# Design review: a minibinder against GlcNAc-PI de-N-acetylase

The binder covers a broad surface of GlcNAc-PI de-N-acetylase from Actinomycetes, where helices rich in aromatic and aliphatic side chains meet loops bearing many polar and charged ones.

Target sequence: MSTPLTLMAVHAHPDDESSSTGGVLARYANEGVRTVVVTCTNGELGDALGGIKPGDEGHDEAEVARIRLGELERACETLGVAHLELLGYHDSGMVDWEHKDRPDVFCNVAVDDAAERLSGLFEQYQPDVVVTYDELGGYDHPDHVHASRVAMAAVARTGIPRKAYLTAFRRSTFERFREILEEQGGDLSQIPQPDPEQLRMLDAVEARITTTIDVAPYVERKRLALATHASQIEESFWARLPAEAFSALFGEESFIRAEDTTDAPLPEADLFDGLRENRSRGEARSESYRSRYRAR

Starting binder, a helical design of 75 residues: MRRSRNSPSSQFRRFYRNNKRKLYKKYGKESIRELSKKVKKGSKRGRDALFALLYLEFFLFLFFGPDEMRRLVRE

Folding the sequences together gives this model.
């Protein structure tokens, strides 16, 4: 009997598992892959129920964390996630918030300290594939940047994953979304396109994409998981989007292959390319992989 | 540091804010929820405004995720 393959997704906040990787989590769970979600922070600087913002009267960080944990657990159930692991770090807030100056928020925890804890989970679960954020953390959030650094440090430290990926978005997905809204009767011709410099920035991200996963059969499961985060995603916002437009945005999930010891050719259509035909040799693969990284 | 003024984050926020301002000037200041009601009643002008705002909000979602999208939308 071959050992089941394991996918681990390392995310900063409750809801990131659904927004960034909900499609691949649902798809691979359906294919018999053991899926593990690691959430680094409690998300307590999100909204309280009723849309009460951090810093406003009635905002209770402990209550927000508790509610979001419940939402996260239910979203993981919807996606077929086998194991949810919480690192329990504090939400740093946004780059311009004073909360990020607190010494115990996630972005101020030493990368090596957080990576040591995450390495313990790598030892426990032996993930074949790890996914996290690109090194810019989706362009702004300090906790996304930090989660990416911590995950990649754990990859380097342990040598356990055969492949590691960074999430990425395509400009062409955004263009297809626009086209479908126009097909659905919208007149979007009056919305200015992003200027040429903004388009070049988007193209630079798209040029790095090595791996695109078809998750069209799983878009409704992704929608349901996103909707489970009700304290953070207002009712009906997602329901206003025509179903075809939602599928165009979320019917594929794209990645940059940051680490690979399998020699699988690019471009890829499967995070597990190079691993499936060799499942019976997983132990030898793991030993060879660890030797390569430890010798560095 | 000083590079944040020209960062992708800063440029995409300006794109969102500038276009939201133009849409409000053209169509009036209405929420997604309000526009959805008008669309259910058959308003073509409401549909154009609704789809324009959805386009801009999903632009934010793709680049910043749900938390930052919610914050910027509520400005």
């Amino acid at each position: 009997m071959s050992t089941p393959l394991t996918l681990m997704a390392v995310h900063a906040h409750p809801d990131d598992e659904s927004s960034s990787t909900g499609g691949v989590l649902a798809r691979y769970a359906n294919e018999g892959v053991r899926t593990v979600v690691v959430t680094c922070t409690n998300g307590e600087l999100g909204d309280a129920l009723g849309g009460i913002k951090p810093g406003d009267e009635g905002h209770d960080e402990a209550e927000v964390a508790r509610i979001r944990l419940g939402e996260l657990e239910r979203a993981c159930e919807t996606l077929g996630v086998a194991h949810l692991e919480l690192l329990g770090y504090h939400d740093s807030g946004m780059v311009d918030w004073e909360h990020k100056d607190r010494p115990d928020v996630f972005c101020n925890v030493a990368v090596d300290d957080a990576a040591e804890r995450l390495s313990g989970l790598f030892e426990q679960y032996q993930p074949d594939v790890v996914v996290t954020y690109d090194e810019l953390g989706g362009y702004d959030h300090p906790d996304h940047v930090h989660a990416s650094r911590v995950a990649m440090a754990a990859v380097a430290r342990t040598g356990i994953p055969r492949k590691a990926y960074l999430t990425a978005f395509r400009r062409s997905t955004f263009e297809r979304f626009r086209e479908i809204l126009e097909e659905q009767g919208g007149d979007l011709s009056q919305i200015p396109q992003p200027d040429p410099e903004q388009l070049r920035m988007l193209d630079a991200v798209e040029a790095r994409i090595t791996t695109t996963i078809d998750v069209a059969p799983y878009v409704e499961r992704k929608r349901l998981a996103l909707a489970t985060h009700a304290s953070q995603i207002e009712e009906s916002f997602w329901a206003r989007l025509p179903a075809e437009a939602f599928s165009a945005l979320f019917g594929e999930e794209s990645f940059i292959r940051a680490e690979d010891t399998t020699d699988a050719p690019l471009p890829e259509a499967d995070l597990f390319d190079g691993l499936r035909e060799n499942r019976s040799r997983g132990e030898a693969r793991s030993e060879s992989y660890r030797s390569r990284y430890r010798a560095r | 540091m000083r590079r944040s003024r020209n960062s992708p984050s800063s440029q995409f926020r300006r794109f969102y804010r500038n276009n939201k301002r133009k849409l409000y000037k053209k169509y009036g200041k209405e929420s997604i929820r309000e526009l959805s009601k008008k669309v259910k009643k058959g308003s073509k002008r409401g549909r154009d405004a609704l789809f324009a705002l959805l386009y801009l909000e999903f632009f934010l979602f793709l680049f910043f995720g749900p938390d930052e999208m919610r914050r910027l939308v509520r400005e």

All structures and binding outcomes here are computer predictions, not measurements. Each variant is made from and compared with the template, the best design so far. Replacements are always in the binder.

## 1. F51→P and F64→G

The predicted effect of F51→P with F64→G is negative. In binder helix 3, F51 lies against target L181, Q184 and G186, whereas proline reaches only G186. Binder D48 also loses its hydrogen bond to the target's D187 backbone. Position 64 makes little contact either way. Proline and glycine both tend to destabilize helices, which may add to the cost.

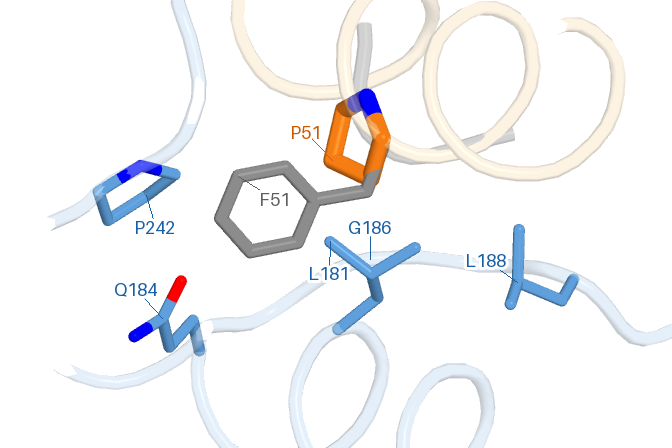
F51→P near target L181, Q184 and G186, with the old side chain gray, the new one orange and target residues blue. These views use one predicted model apiece and draw its polar contacts as dashes; the text goes by what most predictions agree on, which may be fewer bonds.

## 2. F51→K and L62→R

Pairing F51→K with L62→R has a strongly negative predicted effect. In the template, binder F51 meets target L181, and binder L62 sits among target F169, F174 and L249. The variant cannot be placed reliably, so its contacts are unknown, but charges plausibly fit poorly in these hydrophobic sites.

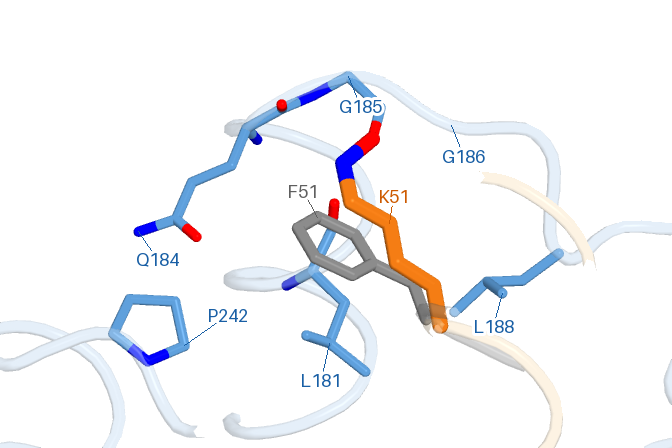
F51→K near target L181, Q184 and G186.

## 3. S9→G and L62→I

For S9→G with L62→I, the predicted effect is positive, and both enter the template. In helix 1, glycine gives up serine's hydrogen bond to target D140 and only grazes that loop. In helix 3, isoleucine keeps target F169 and exchanges F174 and L249 for F250. Its branched shape may suit this aromatic patch, though neither replacement is tested alone.

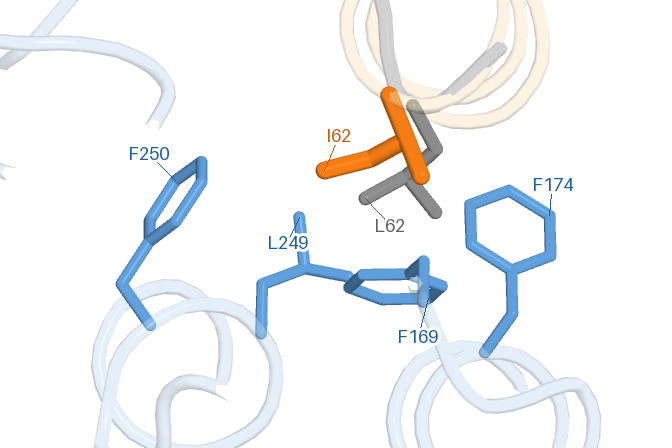
L62→I among target F169, F174, L249 and F250.

## 4. F61→I and R71→M

F61→I and R71→M together have a negative predicted effect. Binder F61 spans target S19, L226, W238 and F250, while the smaller isoleucine meets only F237 and W238, perhaps leaving the site underfilled. In helix 4, methionine retains target M94 and W97 but loses arginine's salt bridge to D96.

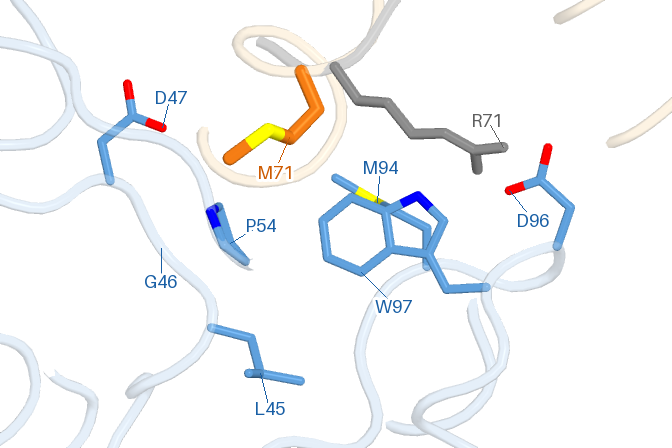
R71→M beside target M94, D96 and W97.

## 5. R47→L and R71→Y

With R47→L and R71→Y, the predicted effect is positive, and the template takes both. In helix 3, leucine rests on target G185, which arginine only brushed, and binder K44 gains a hydrogen bond to that residue's backbone. Binder Y71 keeps target M94 and W97, both good partners for an aromatic ring, while binder R70 gains a salt bridge to target D15. The bridge from position 71 to target D96 again disappears, so it seems dispensable.

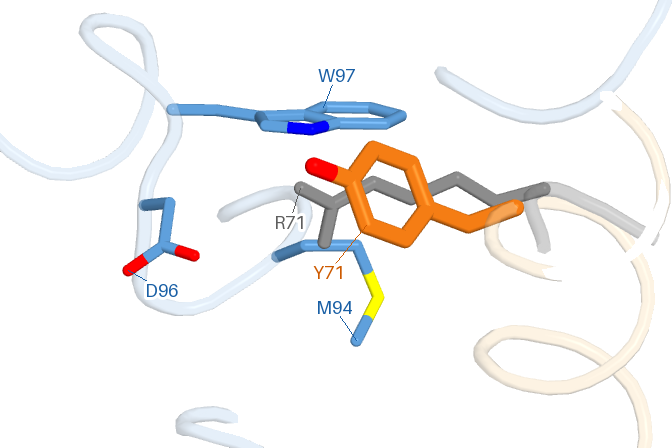
R71→Y beside target M94, D96 and W97.

## 6. Y55→F and R74→N

Combining Y55→F and R74→N gives a negative predicted effect. Without its hydroxyl, the helix 3 ring still meets target F174, F177, R178 and I191, but no longer L181 or L188. In helix 4, asparagine stays against target K53 and forfeits the salt bridge to target D47. Either replacement could be responsible.

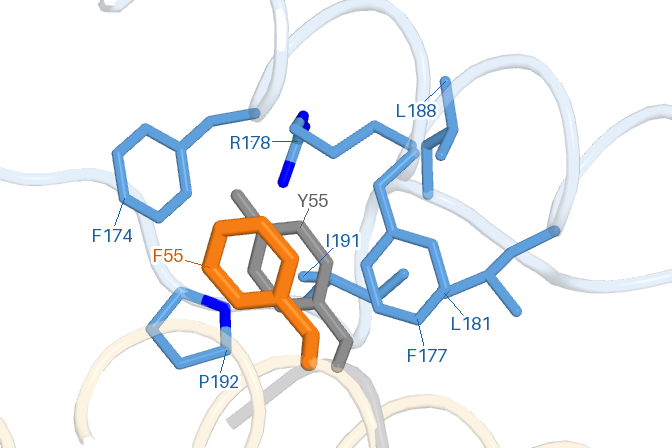
Y55→F among target F174, F177, R178 and I191.

## 7. F15→Q and F58→W

The predicted effect of F15→Q with F58→W is about neutral, so the template stands. In helix 1, position 15 shifts from target P194 to Q198. In helix 3, tryptophan keeps target F177, F237, W238, L241, L249 and F250 and adds F246. This hydrophobic pocket appears to accept a larger ring, without a net benefit in this pairing.

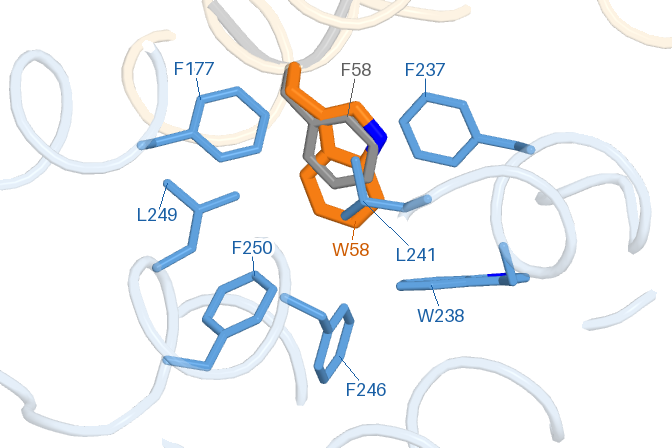
F58→W among target F177, F237, W238 and F246.

## 8. F59→Y and F64→E

For F59→Y plus F64→E, the predicted effect is strongly negative. In helix 3, tyrosine keeps target F174 and adds P194. Binder F64 rests on target Y139 in this template, but glutamate scarcely reaches it, and binder F12 and R13 lose their hold on Y139 too. Disruption around that ring is a plausible cause, although burying the new hydroxyl could also be costly.

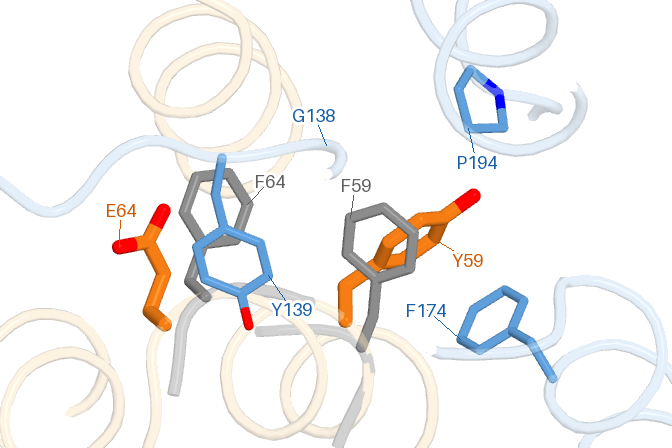
F59→Y and F64→E with target Y139, F174 and P194.

## 9. F15→R and D67→Y

F15→R with D67→Y produces a large negative predicted effect. Arginine keeps target P194 and adds hydrogen bonds to Q198 and the Q193 backbone. In helix 4, tyrosine trades aspartate's hydrogen bond to target H13 for one to D91, reaches L45 and G93, and removes a like charge near D15. These apparent gains do not explain the result. Hydrogen bonds lost elsewhere, from binder Q11 to target Q198 and binder S36 to target R240, may contribute.

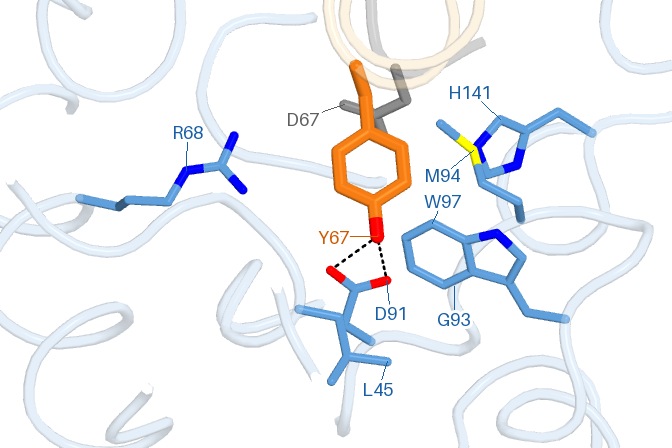
D67→Y near target L45, D91, G93 and M94.

## 10. F12→H and L54→Y

When F12→H accompanies L54→Y, the predicted effect is negative. In helix 1, histidine forms a hydrogen bond with target Q198 but gives up phenylalanine's packing against Y139, M201 and L202. In helix 3, tyrosine keeps target R240 and L241 and extends to F177, L181 and F237. The hydrophobic loss at position 12 may outweigh that wider reach.

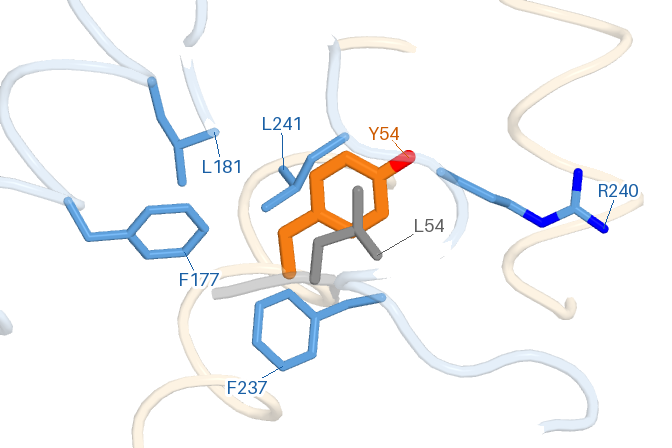
L54→Y among target F177, L181, F237, R240 and L241.

## 11. F58→I and F59→M

Together, F58→I and F59→M are roughly neutral in predicted effect, and neither is kept. Isoleucine loses target W238 and F250 but gains F174, while methionine preserves position 59's contact with target F174. Both sites seem to tolerate a nonaromatic hydrophobic side chain.

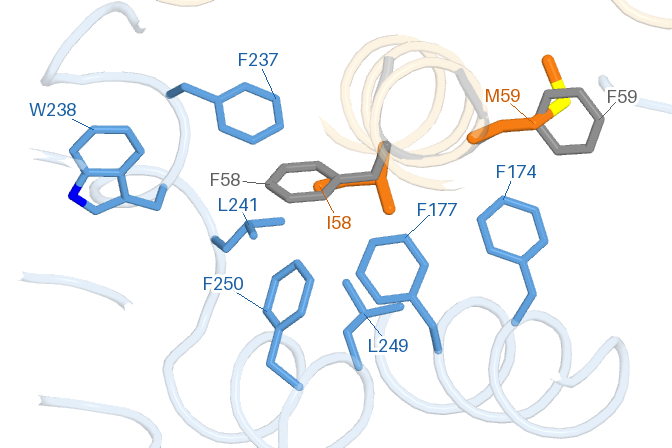
F58→I and F59→M with target F174, F177, F237 and W238.

## 12. L50→I and F51→I

The pair L50→I and F51→I has a strongly negative predicted effect. Binder position 50 hardly engages the target before or after. At 51, isoleucine retains target L181 and G186 but loses Q184 and P242. Reduced coverage may combine with the cost of adjacent β-branched residues, which suit a helix less well than leucine does.

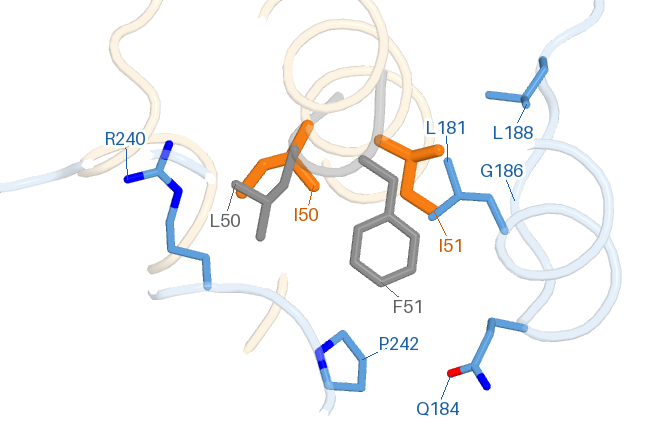
F51→I and L50→I near target L181, Q184, R240 and P242.

## 13. S36→V and Y55→F

S36→V with Y55→F yields a negative predicted effect. In helix 2, valine cannot make serine's hydrogen bond to target R240 and has no lasting contact. Binder F55 again loses target L181, but the neutral variants lose that contact too. Variant 6 also lacks the bond to target R240, so its role cannot be separated from that of the tyrosine hydroxyl.

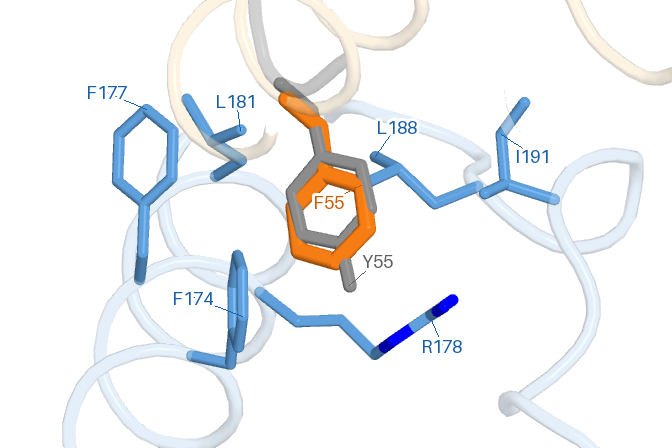
Y55→F near target F174, F177, L181 and L188.

## 14. F59→W and E68→L

For F59→W with E68→L, the predicted effect is negative. Tryptophan adds target P194 and L202 to F174, and leucine in helix 4 adds target H141 to M94. Meanwhile, binder R13, S36 and Y55 lose contacts with target Y139, R240 and F174, respectively. The bulkier ring may shift nearby parts of the interface, though its effect is not isolated.

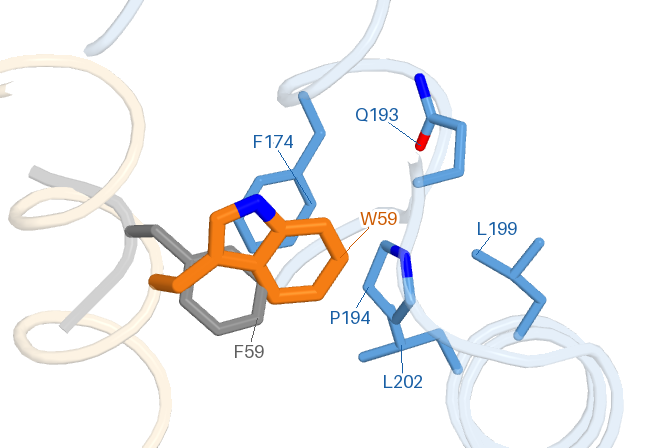
F59→W beside target F174, P194 and L202.

## The resulting design

The best design overall is variant 5, carrying S9→G, R47→L, L62→I and R71→Y. Its predicted binding is far better than the starting binder's, and its interface is modelled with confidence.

Final sequence: MRRSRNSPGSQFRRFYRNNKRKLYKKYGKESIRELSKKVKKGSKRGLDALFALLYLEFFLFIFFGPDEMRYLVRE

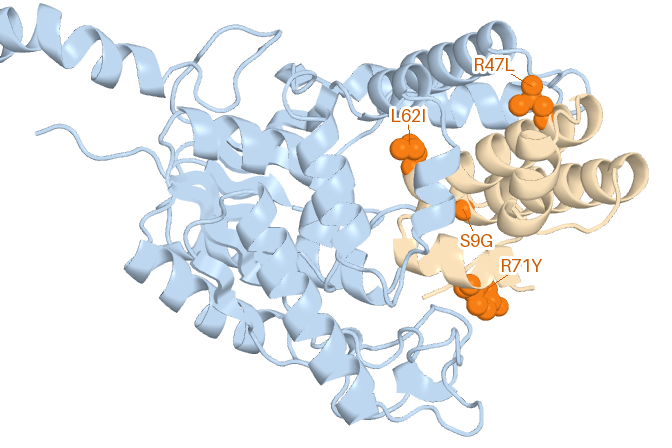
The final complex, with the target pale blue, the binder pale orange and side chains that differ from the start as orange spheres.

## What this target wants from a binder

The predictions favor a hydrophobic helix 3 as the core of the interface, although paired replacements make each preference an inference. On the binder, that means phenylalanine at 51 against target L181 and P242, tyrosine at 55 against F174 and F177, and phenylalanine at 61 with isoleucine at 62 against F250. Binder positions 58 and 59 accept some hydrophobic alternatives, and leucine is favored at 47.

Around this core, the predictions favor binder F12 and F64 on target Y139, with glycine at 9, and binder Y71 on target M94 and W97. They also favor polar links from binder S36 to target R240, binder D67 to target H13, and binder R74 to target D47.

They disfavor charges at binder positions 51, 62 and 64, helix breakers or adjacent isoleucines at the tested helix 3 sites, and bulkier rings at 54, 59 and 67. Extra local contacts alone are a poor guide to better predicted binding.